The target is an acylphosphatase from the Bacteroidota/Chlorobiota group.

Target sequence: MDELARAEFIVMGHVQGVGFRYFVYQNAVMLNLKGYVSNLMNGNVQVVVEGPKDAIEQLRKKLNQGPLHSYVQSIEFTYLDYKNEFDGFSIK

Starting antibody Fv, numbered sequentially along each chain: VH: QVQLLQSGAELVRPGSSVKISCKASGYSFTGSLMHWVKQRPGQGLEWIGQIFPGNSISHYNGNFRDKATLTADKSSSTAYMHLSSLTSEDSAVYFCARDSGNDTFHFYWGQGTLVTVSA VL: DIQMTQSPASLSVSVGETVTITCRASENIDGDLIWYQQKQGKSPQLLVYAASYRADGVPSRFSGSGSGTQYSLKINSLQSEDFGSYYCQHLDSPPFTFGAGTKLEIK

The predicted pose of the binder on its target:
């Protein structure tokens, strides 16, 4: 059983206006991850998730692909203290 | 290729229930989200909810949380929607729609199932 | 919940005319908007996703645009096969609500 973790992704590139938040939502649901995704004012996408470390790492791989018409230039990835804060995954 | 074949029309009485099926083929059933949509006669489209057949996680429009139950049978590649405590407001065509994932939002729709609630 | 206000509710137009259908979201949806076409008695068919990308096989006379809360579908040089109903839907946050629809009728 993998350790439960919390992580933040800041996704940079051409990532807004291309369905990126819905792409993240689909993958989080498929991986049974909880948290949220948000468009930031600076053009980046923020993803905060809690769940098994294995599932979070799978999400990380998916975010690097991104949806069609996106271009993911880089991702800042940070593990945070697990808080058990979320009861589902939301798009903000 | 991708096909969603829904069960046939239903004529039912108020207070009863109905279960609509949506049989999927041409893609990985457990790898895509399935959405359900209501369309009342002469009215627009209303999102009911979604299910991921791979893990059975579902999300509902709050208006349908006490009305609709979404399930999936992996072995038959069939999604189901159960509607309970039927009233005339539930008379509608109901659609299933497969979410293609990475590059489109609602790629394929079933043909619709007409439910008529009549005394 | 995000409400989608779609206008007009109906249009009576001739083949060859250019039409614009609009959707206004009650809050910013950041371009997560879909347009569908629905012919009488048929399922909806995808026209445009992410506000501006045409689905495969959709003629170039269809174009989507907009950002924030304001979105449009434009049909240039309308053809006889374009009559039917049109709906927008947002994919910003559940519930993923639709506009009320626009019925496009031949004049």
């Amino acid at each position: 059983m993998d350790e439960l973790a919390r992580a933040e992704f800041i996704v940079m590139g051409h990532v807004q206006g291309v369905g990126f938040r819905y792409f993240v939502y689909q993958n989080a649901v498929m991986l049974n991850l909880k948290g949220y995704v948000s468009n930031l004012m600076n053009g980046n996408v923020q993803v905060v998730v809690e769940g098994p470390k294995d599932a979070i790492e799978q999400l990380r791989k998916k975010l690097n692909q991104g949806p069609l018409h996106s271009y993911v230039q880089s991702i800042e990835f940070t593990y945070l203290d697990y808080k058990n804060e979320f009861d589902g995954f939301s798009i903000k | 290729q991708v096909q969603l074949l829904q069960s046939g029309a239903e004529l039912v009485r108020p207070g009863s229930s109905v279960k609509i099926s949506c049989k999927a083929s041409g893609y990985s059933f457990t790898g895509s989200l399935m959405h359900w949509v209501k369309q009342r006669p002469g009215q627009g489209l209303e999102w009911i909810g979604q299910i991921f057949p791979g893990n059975s996680i579902s999300h509902y429009n709050g208006n349908f949380r006490d009305k609709a139950t979404l399930t999936a049978d992996k072995s038959s590649s069939t999604a189901y929607m159960h509607l309970s405590s039927l009233t005339s407001e539930d008379s509608a065509v109901y659609f299933c729609a497969r979410d293609s994932g990475n590059d489109t939002f609602h790629f394929y729709w079933g043909q619709g199932t007409l439910v008529t609630v009549s005394a | 919940d995000i409400q989608m206000t779609q206008s007009p509710a109906s249009l009576s137009v001739s083949v060859g005319e250019t039409v614009t259908i609009t959707c206004r979201a009650s809050e910013n949806i950041d371009g997560d908007l879909i347009w569908y076409q629905q012919k009488q008695g048929k399922s909806p068919q995808l026209l445009v996703y992410a506000a501006s990308y045409r689905a495969d096989g959709v003629p170039s006379r269809f174009s989507g645009s907009g950002s924030g809360t304001q979105y449009s579908l434009k049909i240039n040089s309308l053809q006889s096969e374009d009559f039917g109903s049109y709906y927008c839907q947002h994919l910003d946050s559940p519930p993923f609500t639709f506009g009320a629809g626009t019925k496009l009728e031949i004049k």

All structures here are computer models, and all effects on binding are predicted from them rather than measured.

## Variant 1: heavy-chain L33F and D103R

Together, heavy-chain L33F and D103R are predicted to boost binding. In CDR-H1, Leu33 rests against Gln26 of a target helix, whereas the larger Phe33 also reaches Val29 and Met30. In CDR-H3, Asp103 only grazes target Leu68, but Arg103 lies along Gln65 and Pro67 and hydrogen-bonds to the backbone of Gly66 and Leu68. Either extension could account for the gain. Both mutations are carried into the current lead.

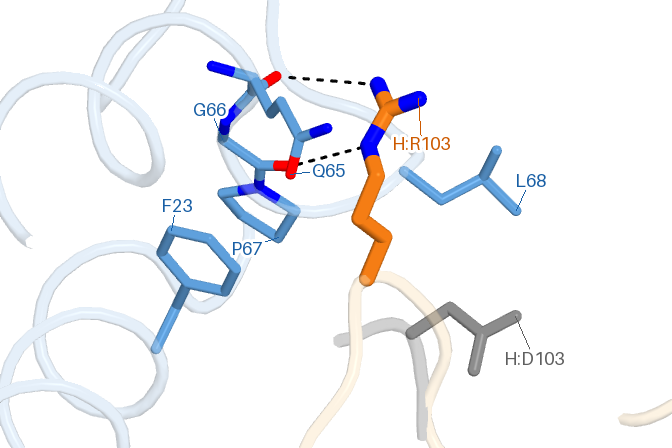
Heavy-chain D103R near target Gln65, Gly66, Pro67 and Leu68, with the old binder laid onto the new pose, the old side chain gray, the new one orange and target residues blue. These views use one predicted model apiece and draw its polar contacts as dashes; the discussion ignores those that don't recur across predictions.

## Variant 2: heavy-chain F52V and light-chain I29V

Pairing heavy-chain F52V with light-chain I29V diminishes predicted binding. Position 52 in CDR-H2 still touches target Met30, and position 29 in CDR-L1 keeps its backbone hydrogen bond to target Arg21. Heavy-chain Asn55 even gains a bond to the Met30 backbone. The contacts do not explain the decline, although both replacements bring less nonpolar surface.

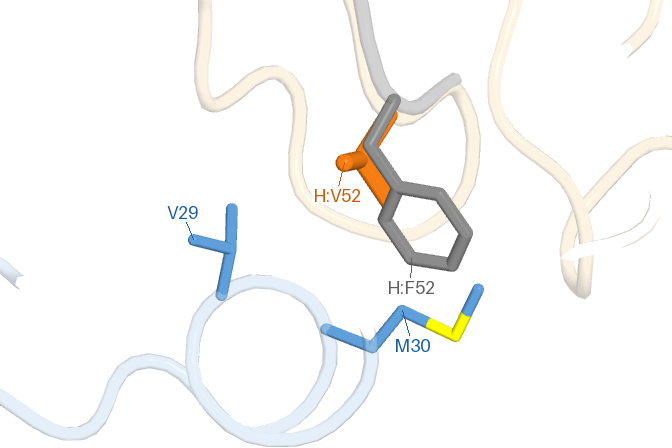
Heavy-chain F52V beside target Val29 and Met30.

## Variant 3: heavy-chain F52M and D99F

With heavy-chain F52M and D99F, binding is predicted to be boosted. Where Phe52 meets only target Met30, the flexible Met52 spreads across Gln26, Val29 and Met30. In CDR-H3, Phe99 gives up the hydrogen bonds of Asp99 to target Tyr22 and Gln26 but stays against the Tyr22 ring.

Heavy-chain Phe33 trades target Met30 for Tyr25 and gains a hydrogen bond from its backbone to Gln26, while heavy-chain His59 loses Tyr25. Better nonpolar coverage of the helix plausibly outweighs the lost polar contacts. This variant becomes the current lead.

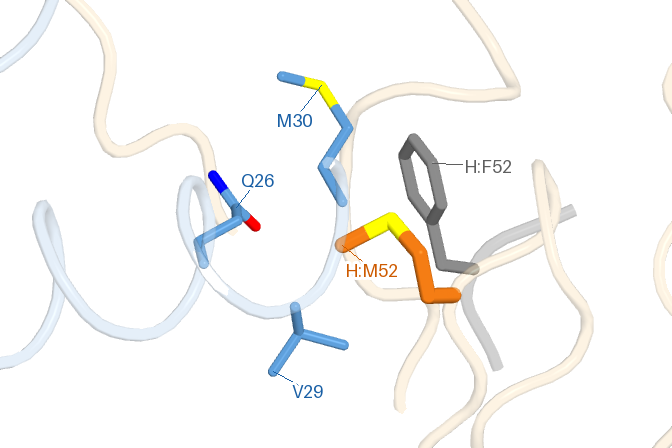
Heavy-chain F52M with target Gln26, Val29 and Met30.

## Variant 4: heavy-chain F33I and light-chain Y53H

Heavy-chain F33I combined with light-chain Y53H is predicted to diminish binding sharply. Ile33 retains target Tyr25 and Gln26 but falls short of Val29. In CDR-L2, His53 stays against target His69 yet loses Val18, which Tyr53 covers in the current lead. Each site surrenders a hydrophobic partner, so either may be responsible.

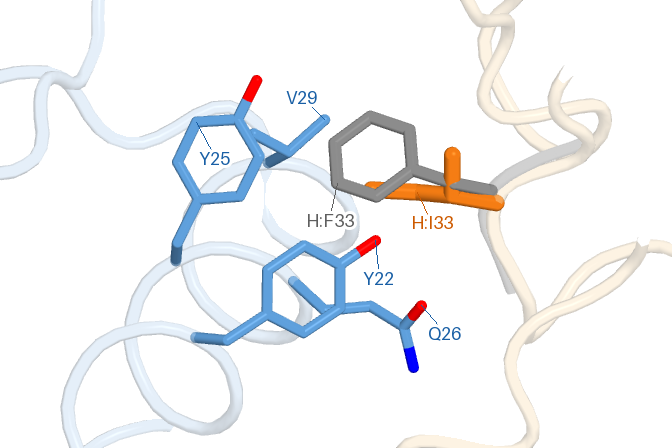
Heavy-chain F33I among target Tyr22, Tyr25, Gln26 and Val29.

## Variant 5: heavy-chain F33V

On its own, heavy-chain F33V greatly diminishes predicted binding. Val33 touches only target Gln26, losing Tyr25, Val29 and the hydrogen bond from its own backbone. This single mutation suggests that nonpolar character is not enough here, and that the side chain must be large enough to span the helix face.

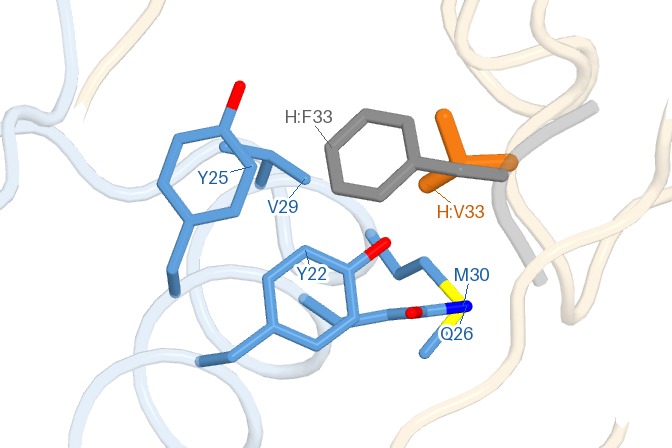
Heavy-chain F33V facing target Tyr25, Gln26 and Val29.

## Variant 6: heavy-chain N55H and light-chain S93V

The variant carrying heavy-chain N55H and light-chain S93V is predicted to diminish binding substantially. Asn55 in CDR-H2 hydrogen-bonds to the backbone of target Val29 and Met30, near the end of the helix. His55 keeps the Met30 bond and adds one to target Asn32, but loses Val29. In CDR-L3, Val93 makes firmer contact with target Ile91 than serine does.

Nearby, heavy-chain Ile57 loses target Asn32, and light-chain Pro94 loses target Tyr25. The bulkier replacements may be displacing their neighbors.

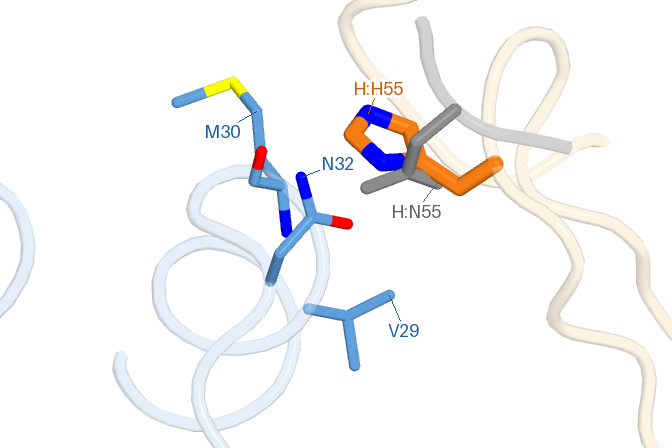
Heavy-chain N55H near target Val29, Met30 and Asn32.

## Variant 7: heavy-chain M52Y and light-chain D92S

Predicted binding is strongly diminished by heavy-chain M52Y together with light-chain D92S. The rigid Tyr52 touches target Met30 without reaching Gln26 or Val29. In CDR-L3, Ser92 offers target Arg21 a neutral hydrogen bond in place of a salt bridge. Heavy-chain Phe33 and His35 also lose their hydrogen bonds to target Gln26 and Tyr22, respectively, so both shape and charge may contribute.

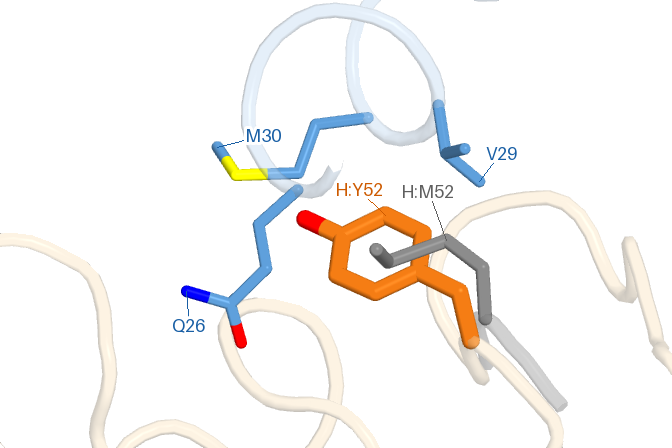
Heavy-chain M52Y with target Gln26, Val29 and Met30.

## Variant 8: light-chain Y49W

Light-chain Y49W leaves predicted binding essentially unchanged. This framework tyrosine rests against target His69 and hydrogen-bonds to it, while tryptophan keeps only the packing. The bond may be dispensable, or the larger ring may compensate for it. The current lead retains Tyr49.

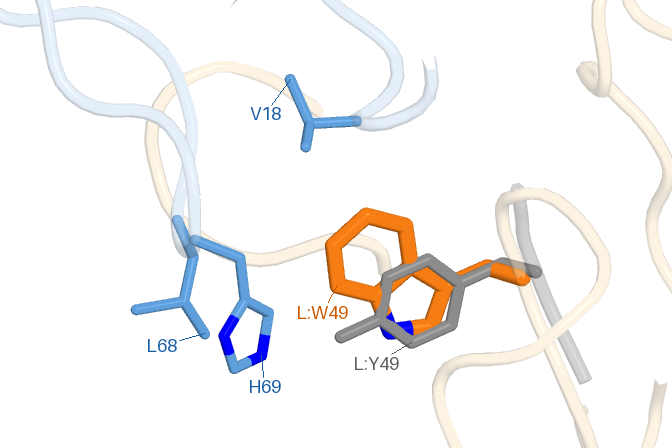
Light-chain Y49W beside target Val18, Leu68 and His69.

## Variant 9: heavy-chain F33L and F99D

Heavy-chain F33L and F99D, which restore the starting residues, are predicted to diminish binding. Leu33 holds target Tyr25 and Gln26 and picks up Tyr22, but misses Val29. Asp99 regains a hydrogen bond to target Gln26 while losing contact with Tyr22. The result fits a preference for phenylalanine at position 33, though a cost from the returning charge at 99 cannot be separated from it.

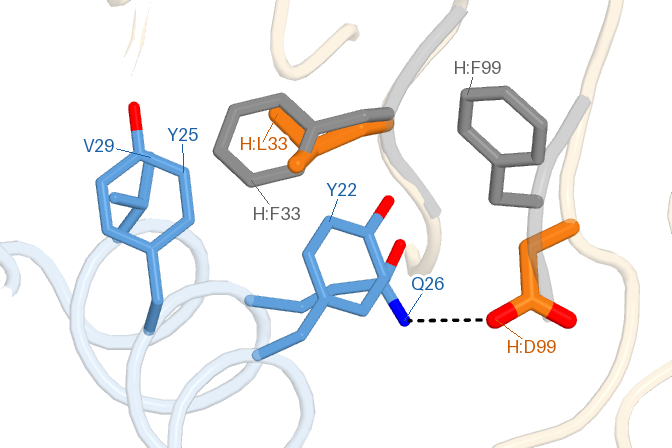
Heavy-chain F33L and F99D with target Tyr22, Tyr25, Gln26 and Val29.

## Variant 10: heavy-chain N55D

Heavy-chain N55D is predicted to diminish binding severely, and the model cannot place the antibody reliably, so its contacts are uncertain. Aspartate matches asparagine in size but lacks the amide that donates hydrogen bonds. It would probably present a negative charge to the backbone carbonyls of target Val29 and Met30, turning an attraction into a repulsion.

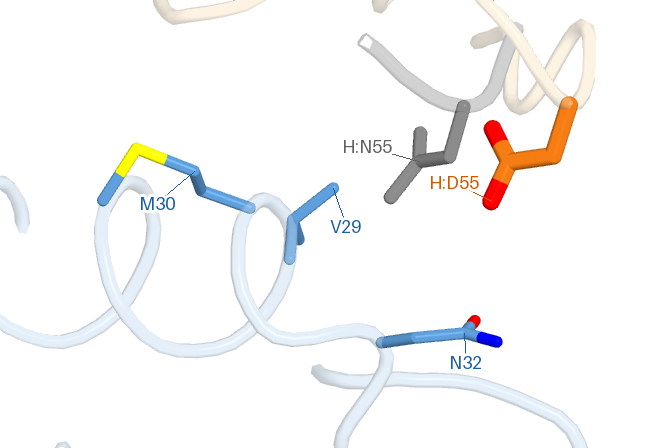
Heavy-chain N55D near target Val29, Met30 and Asn32.

## Variant 11: light-chain Y53D

With light-chain Y53D, predicted binding is diminished. Asp53 still touches target His69 but no longer covers Val18, the same contact that histidine loses in variant 4. The tyrosine ring appears useful because it bridges these target loops, and a short, charged side chain is a poor partner for valine.

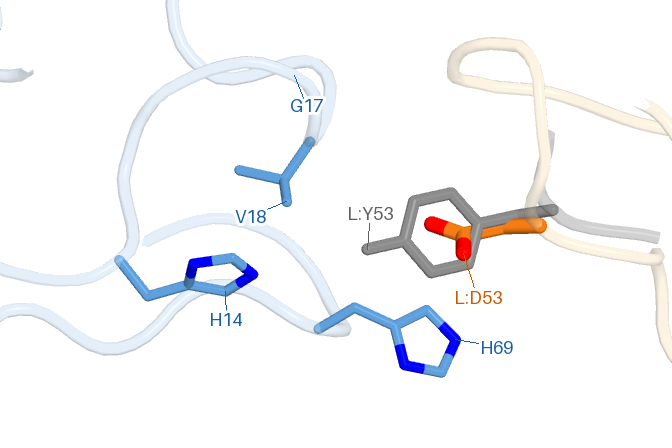
Light-chain Y53D with target His14, Gly17, Val18 and His69.

## Variant 12: heavy-chain S32Y

Heavy-chain S32Y is predicted to boost binding. Serine at this CDR-H1 position scarcely reaches target Gln26, whereas tyrosine lays a ring against it. Heavy-chain Asn102 and Phe105 gain contacts with target Phe23 and Leu68, respectively, while heavy-chain Phe99 and light-chain Leu91 move off target Tyr22. The benefit belongs to this mutation, probably through fuller burial of Gln26 and the accompanying adjustment of CDR-H3. Tyr32 joins the current lead.

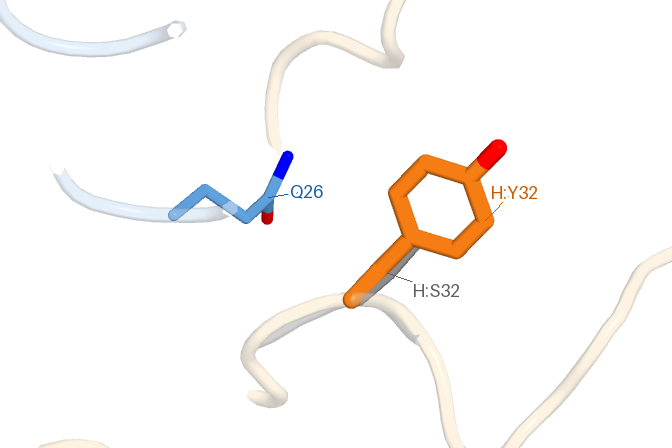
Heavy-chain S32Y beside target Gln26.

## Variant 13: heavy-chain F33G and light-chain D30S

Introducing heavy-chain F33G with light-chain D30S greatly diminishes predicted binding. Gly33 keeps the backbone bond to target Gln26 but has no side chain to cover the helix, and heavy-chain Tyr32 loses Gln26. In CDR-L1, Ser30 preserves a hydrogen bond to target Asn39 while forfeiting the packing and salt bridge with Arg21. Given variant 5, removing the ring could suffice, which leaves the cost of the lost charge unresolved.

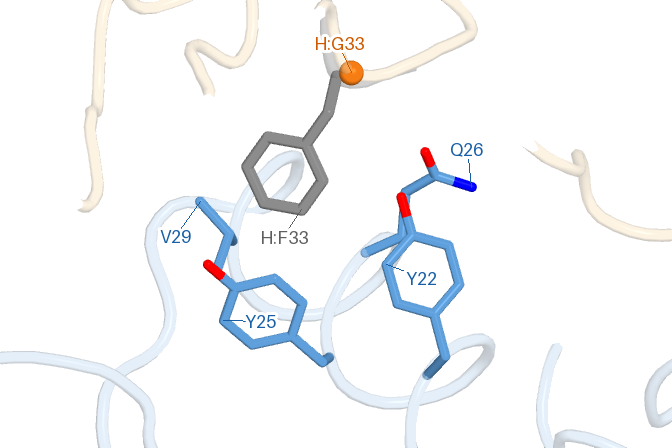
Heavy-chain F33G facing target Tyr22, Tyr25, Gln26 and Val29.

## Variant 14: heavy-chain I57F and light-chain D32L

Heavy-chain I57F and light-chain D32L are together predicted to diminish binding markedly. In CDR-H2, Phe57 keeps target Val29 but loses target Asn32. In CDR-L1, the salt bridge from Asp32 to target Arg21 disappears, and leucine merely brushes Val18, Gly19 and Arg21. Light-chain Asp30 also packs less closely with Arg21. Weakened pairing with the arginine is a plausible cause, though Phe57 may share responsibility.

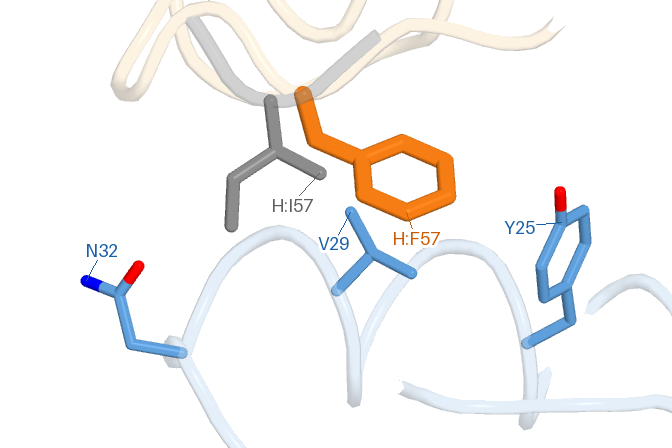
Heavy-chain I57F near target Tyr25, Val29 and Asn32.

## Variant 15: heavy-chain N55L

Predicted binding is heavily diminished by heavy-chain N55L. Leucine lies against target Met30 and Asn32, but its side chain cannot hydrogen-bond to the backbone of Val29 or Met30. Taken with the histidine and aspartate variants, this suggests that the site needs a compact, neutral donor, for which added packing is no substitute.

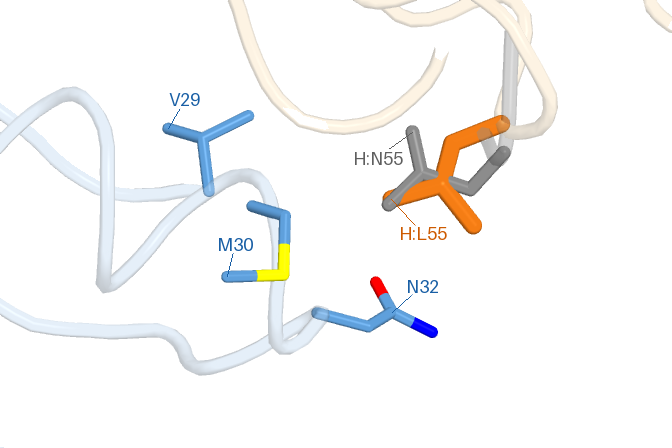
Heavy-chain N55L near target Val29, Met30 and Asn32.

## Variant 16: heavy-chain M52Y and light-chain D92S

Heavy-chain M52Y and light-chain D92S, now made in the lead containing Tyr32, are again predicted to diminish binding sharply. Tyr52 once more touches only target Met30, and Ser92 is now almost clear of target Arg21. Heavy-chain Tyr32 loses target Gln26, while Phe33 shifts from Tyr25 toward Met30 and loses its backbone bond. The pair thus seems to disturb CDR-H1 in both backgrounds.

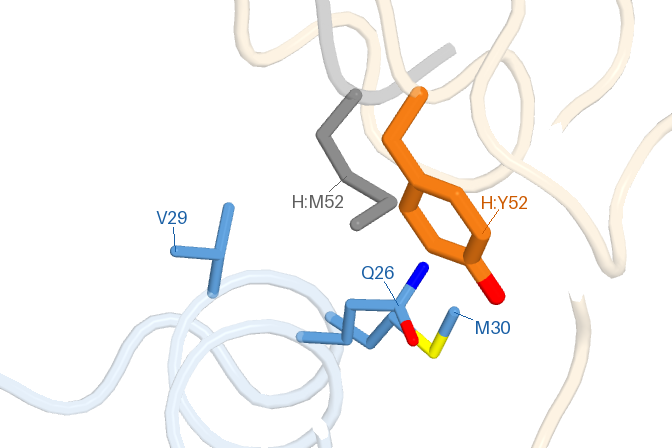
Heavy-chain M52Y with target Gln26, Val29 and Met30.

## Variant 17: heavy-chain N102F and F105K

In CDR-H3, heavy-chain N102F with F105K substantially diminishes predicted binding. Phe102 stays against target Phe23 but cannot reproduce the hydrogen bond from Asn102 to target Asn27. Lys105 keeps target Leu68, loses Pro67 and brings a charge to a nonpolar patch. Each replacement appears less suited to its surroundings, and their effects cannot be separated.

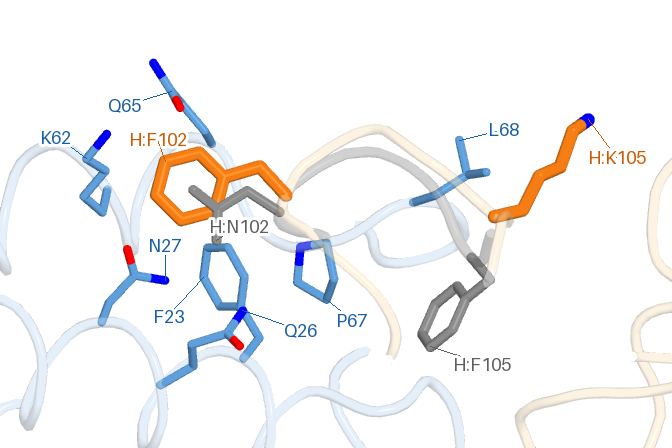
Heavy-chain N102F and F105K with target Phe23, Asn27, Pro67 and Leu68.

## Variant 18: heavy-chain S100V

Heavy-chain S100V has little effect on predicted binding. This CDR-H3 residue hydrogen-bonds to target Gln26 through its backbone, so valine preserves the bond. It also adds contact with target Tyr22, without evident benefit, and Ser100 is retained.

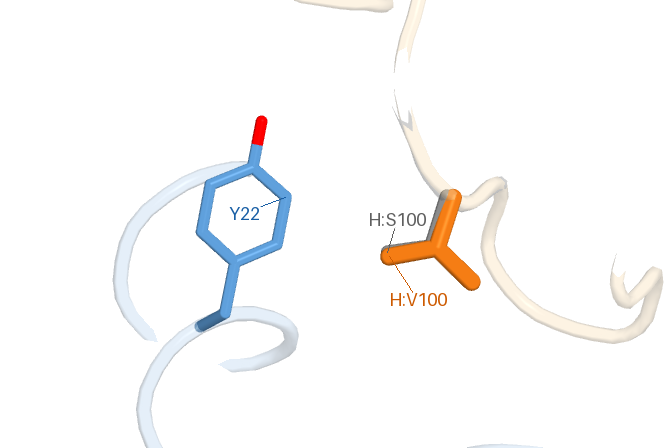
Heavy-chain S100V beside target Tyr22.

## The resulting design and its requirements

The best design overall is variant 12, which carries heavy-chain S32Y, L33F, F52M, D99F and D103R with an unchanged light chain. Its interface is modelled confidently, and the mutations together are predicted to boost binding greatly over the starting antibody.

Final sequences: VH: QVQLLQSGAELVRPGSSVKISCKASGYSFTGYFMHWVKQRPGQGLEWIGQIMPGNSISHYNGNFRDKATLTADKSSSTAYMHLSSLTSEDSAVYFCARFSGNRTFHFYWGQGTLVTVSA VL: DIQMTQSPASLSVSVGETVTITCRASENIDGDLIWYQQKQGKSPQLLVYAASYRADGVPSRFSGSGSGTQYSLKINSLQSEDFGSYYCQHLDSPPFTFGAGTKLEIK

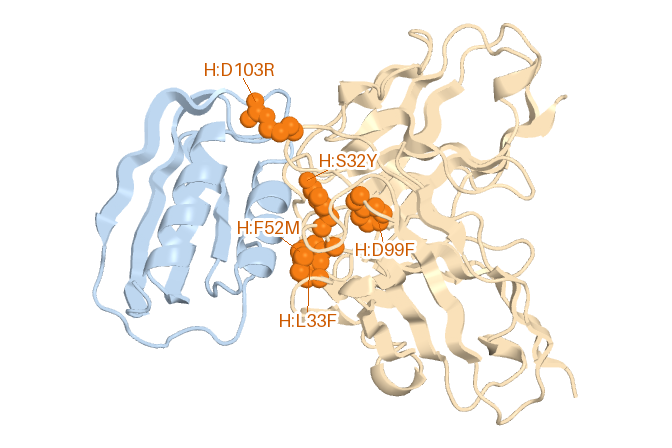
The whole final complex, with the target pale blue, the binder pale orange and side chains that differ from the start as orange spheres.

The predictions chiefly favor broad coverage of the target helix at Tyr25, Gln26, Val29 and Met30. Heavy-chain positions 32 and 33 suit aromatic rings, and flexible methionine appears to suit 52, although it is never tested alone. Smaller side chains at 33 are best avoided. Where the helix ends, heavy-chain 55 favors asparagine, which can donate hydrogen bonds to the target backbone, over an acidic, nonpolar or bulkier residue.

On the light chain, the models favor tyrosine at 53 to span target Val18 and His69. They also support keeping Asp30, Asp32 and Asp92 around target Arg21, though each is removed only alongside another mutation. Similarly indirect evidence supports heavy-chain Asn102 at target Asn27, Arg103 at the backbone near Gln65, and Phe105 on Pro67 and Leu68. Heavy-chain Phe99 makes no clear contact in the final model, so its role is uncertain, while heavy-chain 100 and light-chain 49 tolerate the substitutions tried. Overall, the predictions favor adding bulk where it covers more of the helix, while preserving the polar groups that meet the target's backbone and Arg21.